# Designing a nanobody against an anti-sigma factor antagonist

The target was an anti-sigma factor antagonist from the Bacteroidota/Chlorobiota group.

Target sequence: MMKHSGIKVFRIHNPRATSTIAPEFRTLLIDEINLHPNETIAIDFSKVDYIDSSFIGSLVAAYKEAMPKNVKIKLFGTQERVESTFESTKLYTLFEIYKNFTQLKSKLEE

Starting nanobody, numbered sequentially like the target: EVQLVESGGGVVQPGGSLRLSCAASGSISGIQPMAWYRQAPGKQRELVALIAADGFIKSADSVKGRFTISRVNAKDTVYLQMNSLRPEDTALYYCYMAKVGDDDYDEYWGQGTLVTVSS

Structure prediction before any mutation:
């Protein structure tokens, strides 16, 4: 995880966010949530062109862990296919989703 | 295990106002995300407004400035205040809740309350 402008950025480097990476992603993200309560974590999807139900489950598990620790999880950089999946699964009810980091950062300053 | 009951729909003239309410009941722990959707005849169901568990609010562009979603003090009741109503707001309005579990969430929908805007 990298820190950018006071916001912790969690980058997904694999273009396919599926069951092959979902367990490790879930562990790493939950560890960061537990270590840094009351902070904002931004997840960078800009390199991801496909996600499946295993990865969505990892995101939901992280959301559940973040709530009692007052950790805000925000997503950005979603490509068309990934954005379509978020719409069909209604993940926008759980997560704020932004076009890019600049948009996300401007909302945090408001 | 969760039931959503909408109320407040009806017939109103253009420019009028209505307030929809949605009461959630059943086994609910904590504050859950809630939203209003609507579906006009022959159209896809669309998000009108949502209120996240932490209070973040998002509204459709078509209703910004006219509709306001709100929640009563950590209760599982949300309202949709609808002002300056137009004929194109005529639709069946549904309450929605996302109840988050361990690795997934359950979706709950109300039965819908009809809003008709006509002269």
């Amino acid at each position: 995880m990298m820190k950018h402008s006071g916001i912790k950025v969690f980058r997904i480097h694999n273009p396919r966010a599926t069951s092959t990476i979902a367990p490790e992603f879930r562990t790493l993200l939950i560890d960061e949530i537990n270590l840094h309560p009351n902070e904002t974590i931004a997840i960078d999807f800009s390199k991801v062109d496909y996600i499946d139900s295993s990865f969505i489950g990892s995101l939901v598990a992280a959301y559940k862990e973040a709530m009692p620790k007052n950790v805000k999880i925000k997503l950005f950089g979603t490509q068309e296919r990934v954005e379509s999946t978020f719409e069909s699964t209604k993940l926008y009810t759980l997560f704020e989703i932004y076009k890019n980091f600049t948009q996300l950062k401007s909302k945090l300053e408001e | 295990e969760v039931q959503l009951v909408e109320s407040g729909g009806g017939v109103v003239q253009p420019g009028g106002s209505l307030r929809l309410s949605c009461a959630a009941s059943g086994s609910i722990s904590g504050i859950q995300p809630m939203a209003w959707y609507r579906q006009a005849p022959g159209k896809q169901r669309e998000l009108v407004a949502l209120i996240a568990a932490d209070g973040f609010i998002k509204s459709a562009d078509s209703v910004k400035g006219r509709f306001t979603i709100s929640r009563v003090n950590a209760k599982d009741t949300v309202y949709l205040q609808m002002n300056s109503l137009r004929p194109e707001d005529t639709a069946l309005y549904y309450c929605y809740m996302a109840k988050v579990g361990d690795d997934d969430y359950d979706e709950y929908w109300g039965q819908g309350t009809l809003v008709t805007v006509s002269s």

All structures here were computed, and each mutation's effect was inferred from how a model rated the predicted interface, not from measurement.

## CDR3 and its neighboring loops

The first variant combined D102G and D104E in the binder's CDR3. D102 had formed a salt bridge with target K64, while D104 only grazed target V60. Predicted affinity decreased sharply, and the model could not place the binder reliably. Glycine cannot pair with lysine, a plausible cause, although the two mutations were not separated.

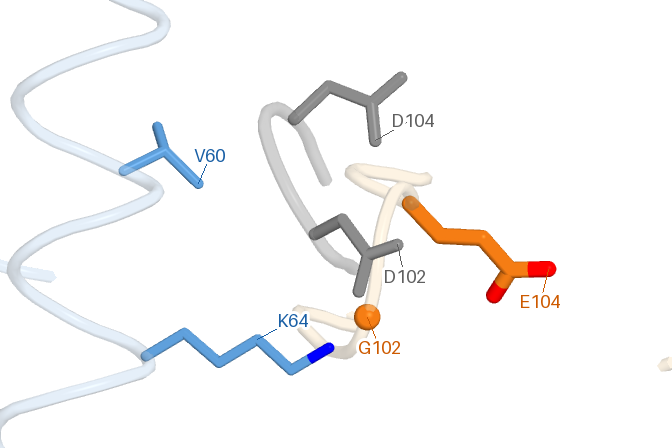
D102G and D104E overlaid on the earlier pose near target V60 and K64, with old side chains gray, new ones orange and target residues blue. These views use one predicted model apiece and draw its polar contacts as dashes; the text counts only contacts that most of the models share.

P33N, F56N and Y105T spanned all three CDRs. Binder P33 had rested on target T93 and F56 on target E96, while Y105 lay against target V60 and hydrogen-bonded to the backbone of target T89. This variant ranked far below the starting design and had no dependable pose. Replacing rings with small polar groups probably removed too much packing surface.

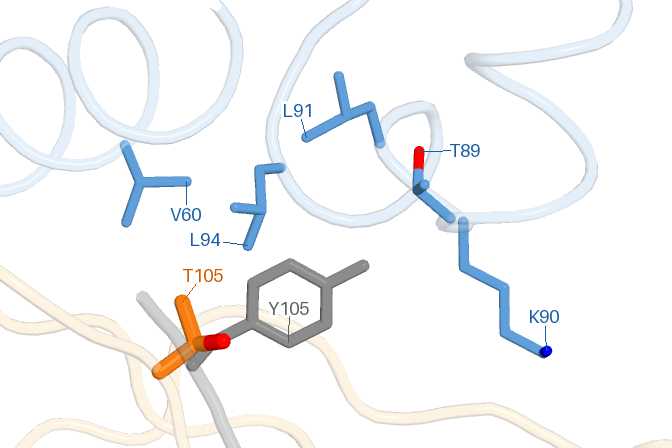
Y105T overlaid on the earlier pose, with target V60, T89, K90, L91 and L94.

Next, D102G was paired with V100I, enlarging a CDR3 valine that sat against target Y63 and L94. The variant was predicted to bind much worse, with its placement uncertain. It shared D102G with the first variant, casting suspicion on the loss of the salt bridge to target K64.

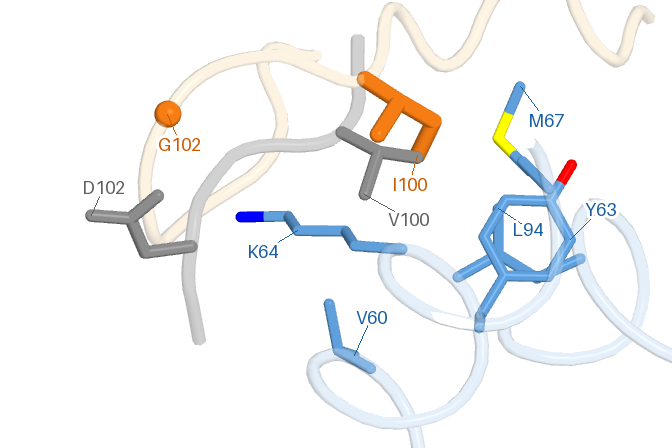
V100I and D102G near target V60, Y63, K64, M67 and L94.

## CDR2 and CDR1

F56R replaced the CDR2 phenylalanine that lay against target E96. It was predicted to improve binding and became the best design so far. The arginine kept that packing and added a salt bridge to E96. Its long aliphatic stem and positive tip likely suited an acidic neighbor better than a neutral ring did.

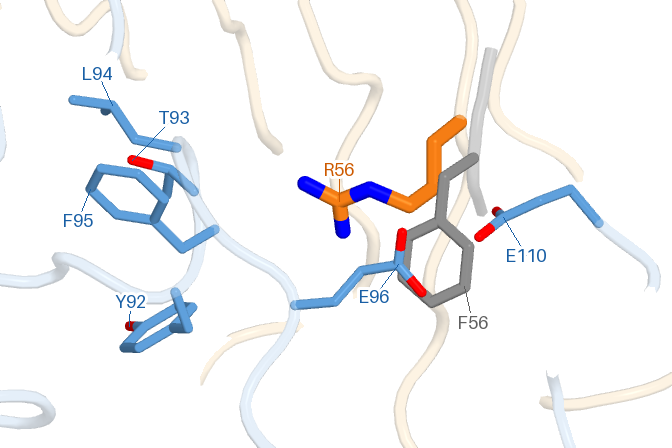
F56R beside target Y92, T93, L94, F95 and E96.

M34R changed a CDR1 residue with no consistent target contact. By the model, the variant was much less likely to bind than the F56R design. The arginine made no lasting contact either, though binder I31 gained packing on target Y63 and M67, and binder D54 on M67. These contacts do not explain the drop. This position usually faces a nanobody's core, where a charge could disturb the fold.

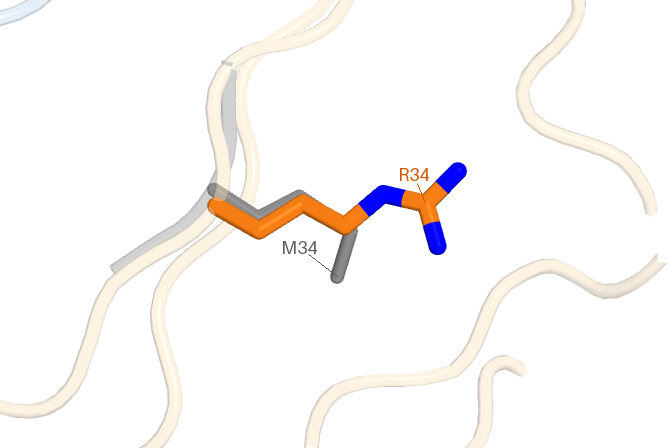
M34R, with no target residue near enough to be drawn.

## Around the target's lysines and R26

D102E and Y105K altered the binder's salt bridge to target K64 and its tyrosine against target V60 and T89. The pair was predicted to impair binding severely, and no trustworthy pose emerged. Glutamate kept the charge but lengthened the side chain, while lysine put a positive charge near target K90. Either could have been responsible.

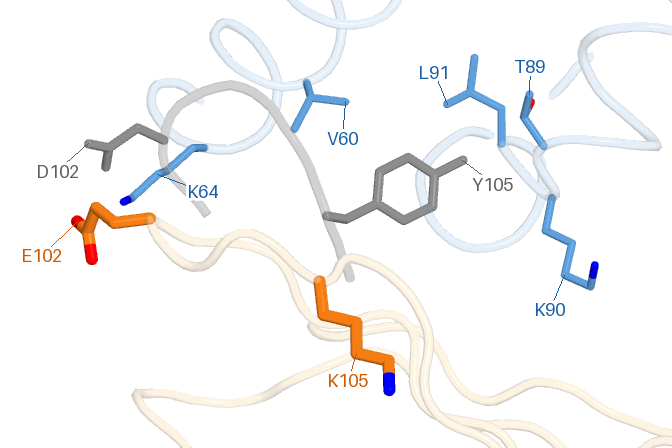
Y105K and D102E overlaid on the earlier pose, with target V60, K64, T89, K90 and L91.

The next variant carried A53P and E107D. Binder A53 had brushed target Y63 and M67, and E107 had formed a salt bridge with target K90. Predicted affinity fell steeply, leaving the binding mode unresolved. Proline may have distorted CDR2, or the shorter aspartate may have fallen short of the lysine.

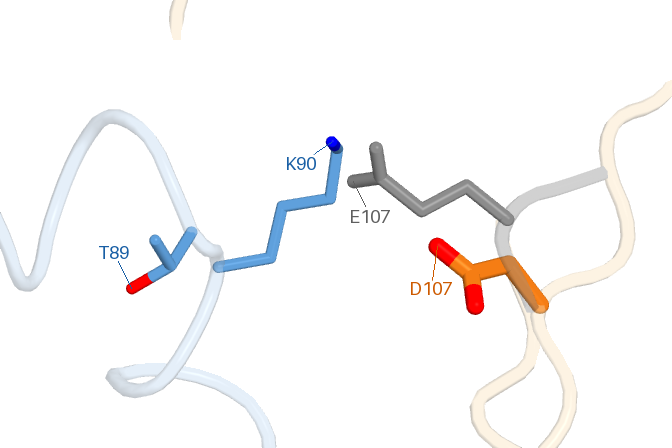
E107D near target T89 and K90.

L50F and Y96W enlarged two binder residues, the first packed against target Y92 and T93 and the second against target K90. The variant ranked far lower. Both new rings kept those contacts, and W96 also reached T93, but binder P33 lost T93 and binder V100 lost target L94. The added bulk may have pushed neighboring loops away.

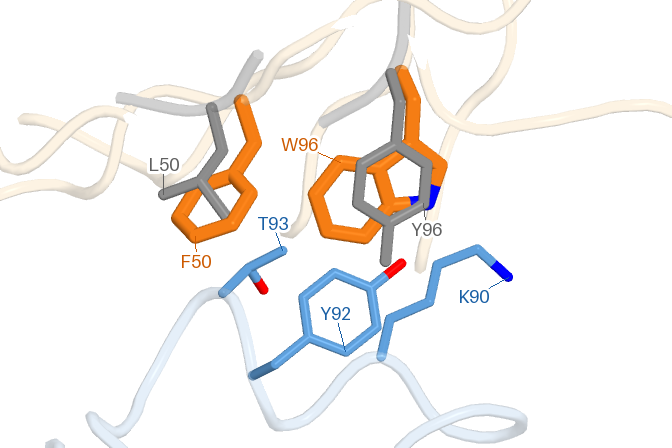
L50F and Y96W against target K90, Y92 and T93.

A52H and D103T changed a CDR2 alanine that skimmed target T93 and a CDR3 aspartate salt-bridged to target R26. Binding was predicted to be much worse, and the model found no convincing arrangement. Histidine may have crowded T93, and threonine could not match the arginine's charge, but neither mutation was tested alone.

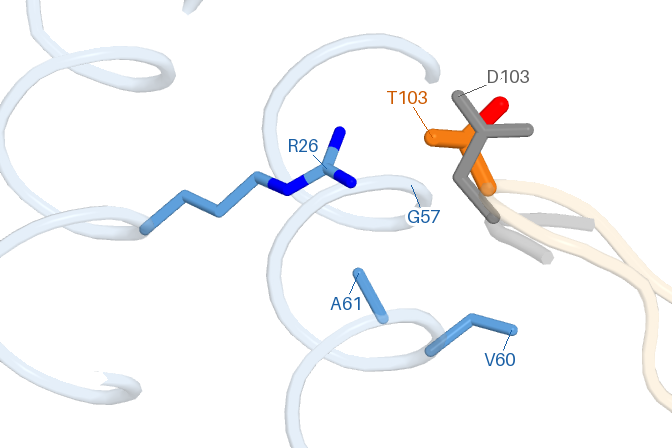
D103T near target R26, G57, V60 and A61.

G101L added a side chain where CDR3 passed lightly over target V60 and K64. Predicted affinity was essentially unchanged, and the mutation was not kept. The leucine only grazed K64, so it apparently found little to pack against. Binder R56 lost its salt bridge to target E96 without evident cost.

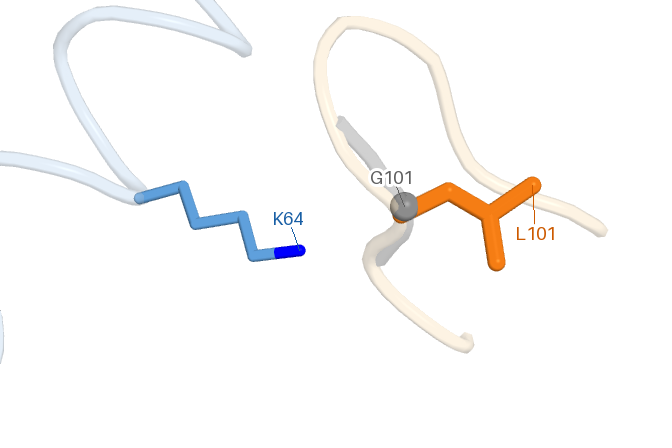
G101L beside target K64.

## The surface around target Y63 and T93

L50F, D54E and V100I each enlarged a binder side chain. L50 had packed against target Y92 and T93, D54 now barely reached target K72, and V100 lay on target Y63 and L94. The variant was predicted to bind worse. F50 and I100 kept their contacts, but E54 came close to target E96, suggesting repulsion between the acids. Binder R56 also traded its E96 salt bridge for a hydrogen bond to the Y92 backbone.

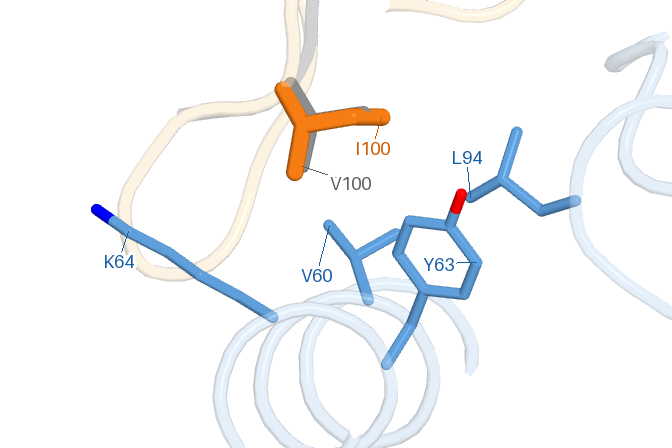
V100I among target V60, Y63, K64 and L94.

L50F was then combined with D54A and Y105F, at binder positions next to target Y92 and T93, K72, and V60 and T89, respectively. The model made this variant far less likely to bind and gave it no settled pose. Phenylalanine lacks the hydroxyl that probably bonded Y105 to the T89 backbone, but the other mutations may have mattered as much.

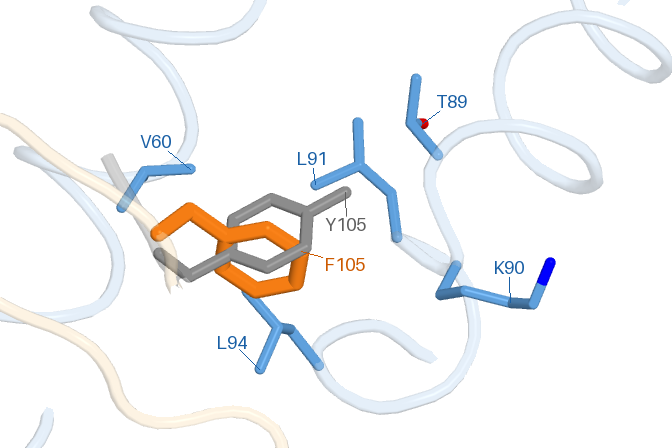
Y105F near target V60, T89, K90, L91 and L94.

A52G, A53G and A98G removed methyl groups from the binder. These alanines had made only glancing contact with the target: A52 with T93, A53 with Y63 and M67, and A98 with T93 and L94. Predicted affinity increased, and all three glycines joined F56R in the best design so far.

G52 and G53 kept their light contacts, while G98 made none consistently. Binder R56 now hydrogen-bonded to the backbone of target Y92 and T93 in place of its salt bridge, and binder Y96 reached T93. Binder V100 lost target L94, and binder Y105 lost its bond to target T89. Smaller, more flexible residues may have let the binder reseat itself, though no single glycine can be credited.

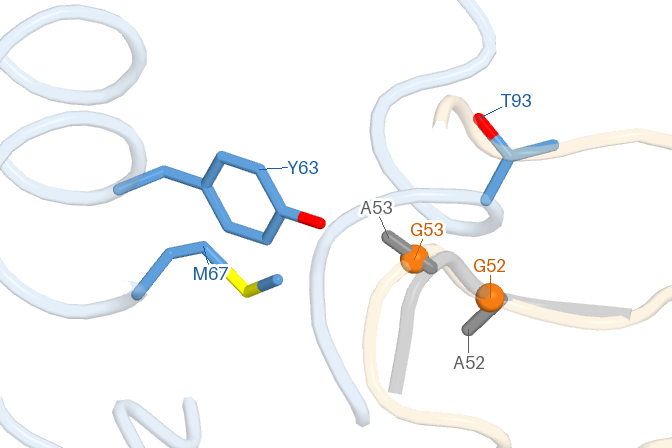
A53G and A52G near target Y63, M67 and T93.

## Contacts with target K64 and E96

D102T changed only the binder aspartate paired with target K64. It was predicted to impair binding greatly, and the complex could not be modelled with confidence. This isolated the importance of D102, probably for its salt bridge. Together with the glycine and glutamate variants, it suggested that charge, and perhaps exact length, mattered here.

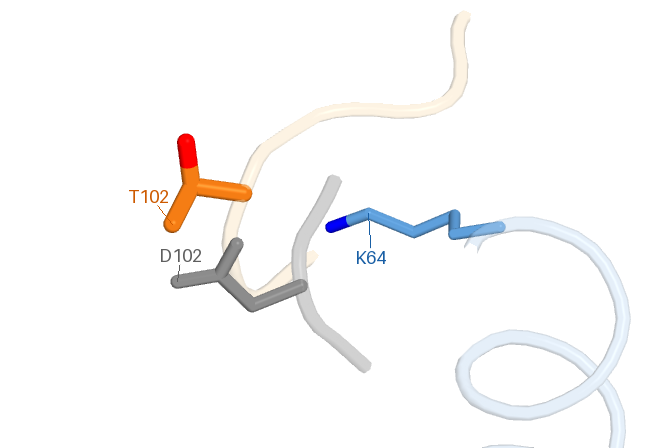
D102T beside target K64.

R56Y and V100Y introduced two tyrosines. Binder R56 had bonded to the backbone of target Y92 and T93 and packed on target E96, while binder V100 touched target Y63. The variant ranked much lower, without a reliable pose. Tyrosine could not reproduce arginine's hydrogen bonding and may have been too large at position 100.

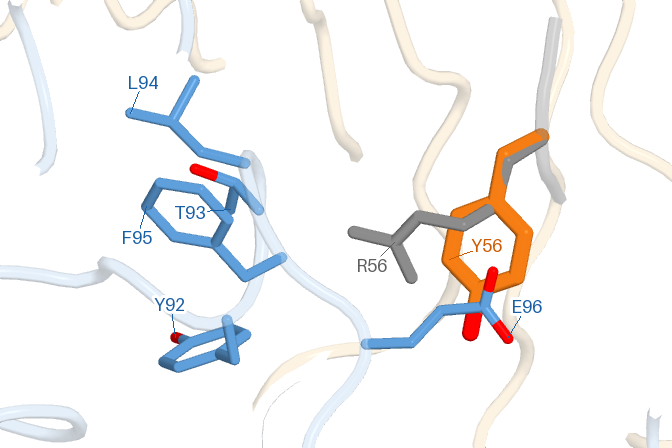
R56Y overlaid on the earlier pose, with target Y92, T93, L94, F95 and E96.

R56W replaced the same arginine, this time alone. Predicted affinity decreased. Tryptophan packed on target F95 and E96 but lacked the backbone hydrogen bonds. Elsewhere, binder D54 and V100 gained contact with target K72 and L94, respectively, and binder D103 left target G57. As with the original phenylalanine, aromatic packing seemed a poor substitute for a positively charged hydrogen-bond donor.

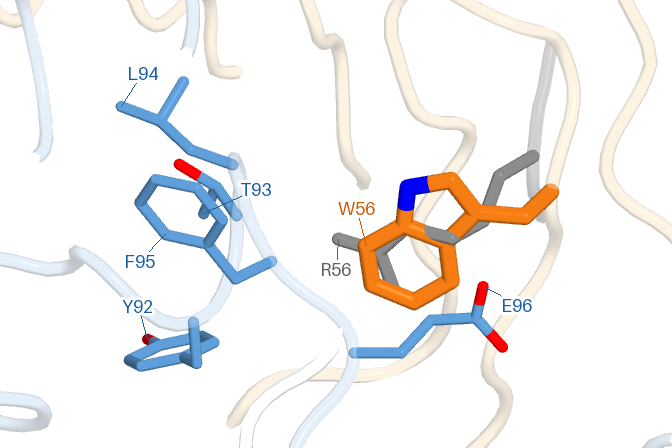
R56W against target Y92, T93, L94, F95 and E96.

## CDR1 and CDR2 beside the target's Y63 helix

Q32N and I57L were conservative mutations at binder positions that did not regularly touch the target. The variant was predicted to bind better, so both were carried into the best design so far. Neither new residue made steady contact. However, binder I31 gained packing on target Y63 and K64 and a hydrogen bond from its backbone to Y63. Binder L50 lost target Y92, and binder D103 lost its salt bridge to target R26. The benefit was presumably indirect, through loop shape.

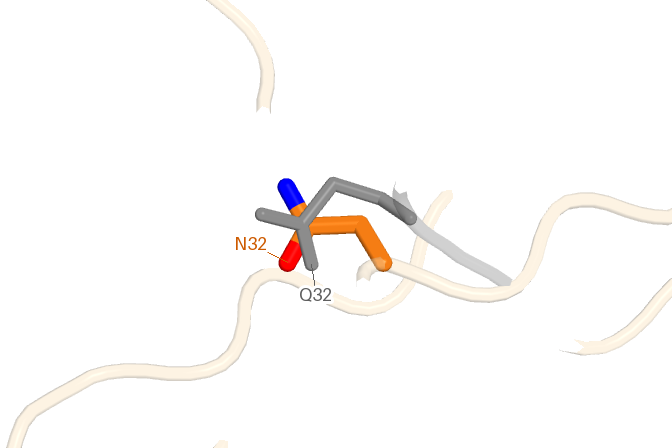
Q32N, with no target residue within drawing range.

I31R, R56M and G101Y followed. Binder I31 had been nestled against target Y63, K64 and M67, R56 had engaged target Y92, T93 and E96, and G101 had skirted target V60 and K64. This variant was predicted to bind far worse. R31 retained only M67, M56 packed on target F95 and E96 without hydrogen bonds, and Y101 added little. These losses apparently outweighed gains elsewhere, including a restored salt bridge between binder D103 and target R26.

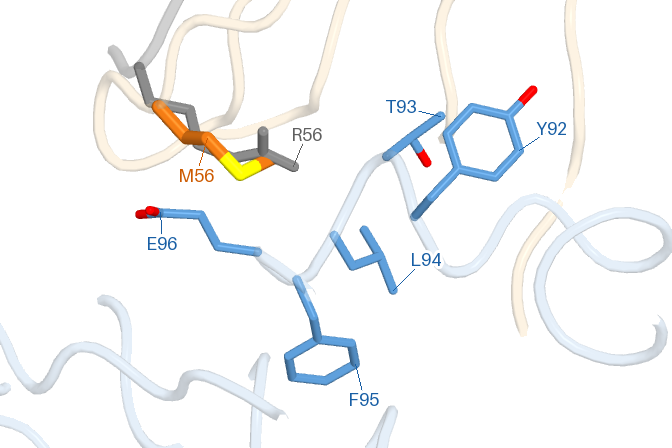
R56M beside target Y92, T93, L94, F95 and E96.

N32P, G52A and G53P restricted the binder's backbone. Of the old residues, only G53 consistently approached the target, brushing Y63 and M67. By the model, binding became much less likely, and the pose was uncertain. Stiffening may have denied these loops the shapes they needed, consistent with the earlier variant containing A53P.

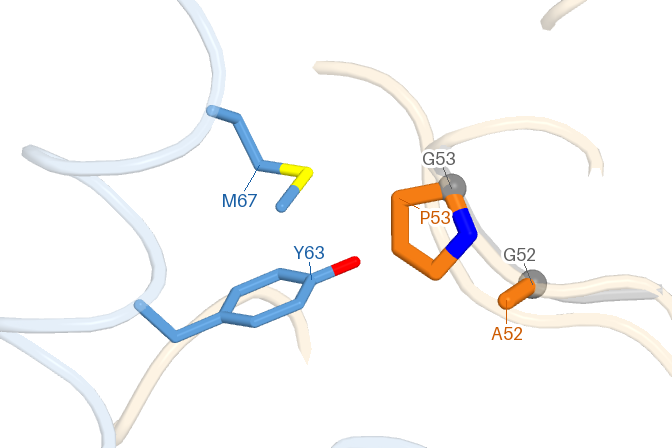
G53P and G52A overlaid on the earlier pose near target Y63 and M67.

## What the target favors

The best design overall carried Q32N, A52G, A53G, F56R, I57L and A98G. It ranked far above the start and had a confidently predicted interface.

Final sequence: EVQLVESGGGVVQPGGSLRLSCAASGSISGINPMAWYRQAPGKQRELVALIGGDGRLKSADSVKGRFTISRVNAKDTVYLQMNSLRPEDTALYYCYMGKVGDDDYDEYWGQGTLVTVSS

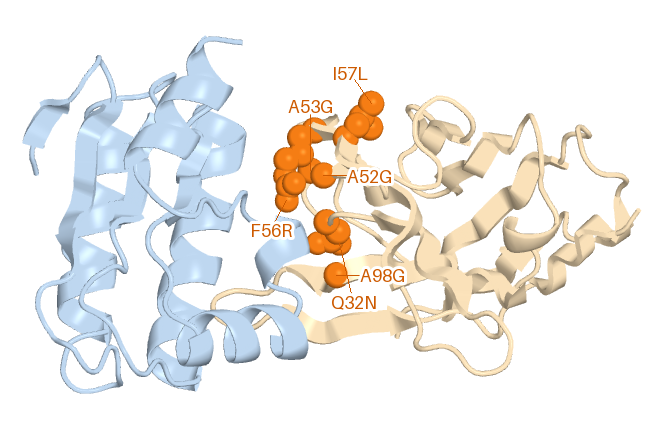
The final complex, with the target pale blue, the binder pale orange and the side chains that differ from the start as orange spheres.

The predictions favored acidic binder residues facing the target's lysines: D102 at K64, E107 at K90 and D54 at K72. The evidence was strongest for D102, whereas the salt bridge to target R26 appeared dispensable. At binder position 56 they favored arginine, which could hydrogen-bond to the backbone of target Y92 and T93 while lying against E96.

Packing in the final model came from binder I31 and V100 on the target's Y63 helix, and from binder P33 and L50 at target T93. The binder's aromatic Y37, Y96 and W109 surrounded target K90, with Y37 hydrogen-bonding to target Y92 and binder Y105 to target T93. As a group, glycines were preferred at binder positions 52, 53 and 98.

The predictions argued against replacing binder D102, putting tryptophan at 56 or placing arginine at 34. Less certainly, since these mutations came only in combinations, they also disfavored replacing Y105, adding bulk at 50, 96 or 100, and introducing proline at 53.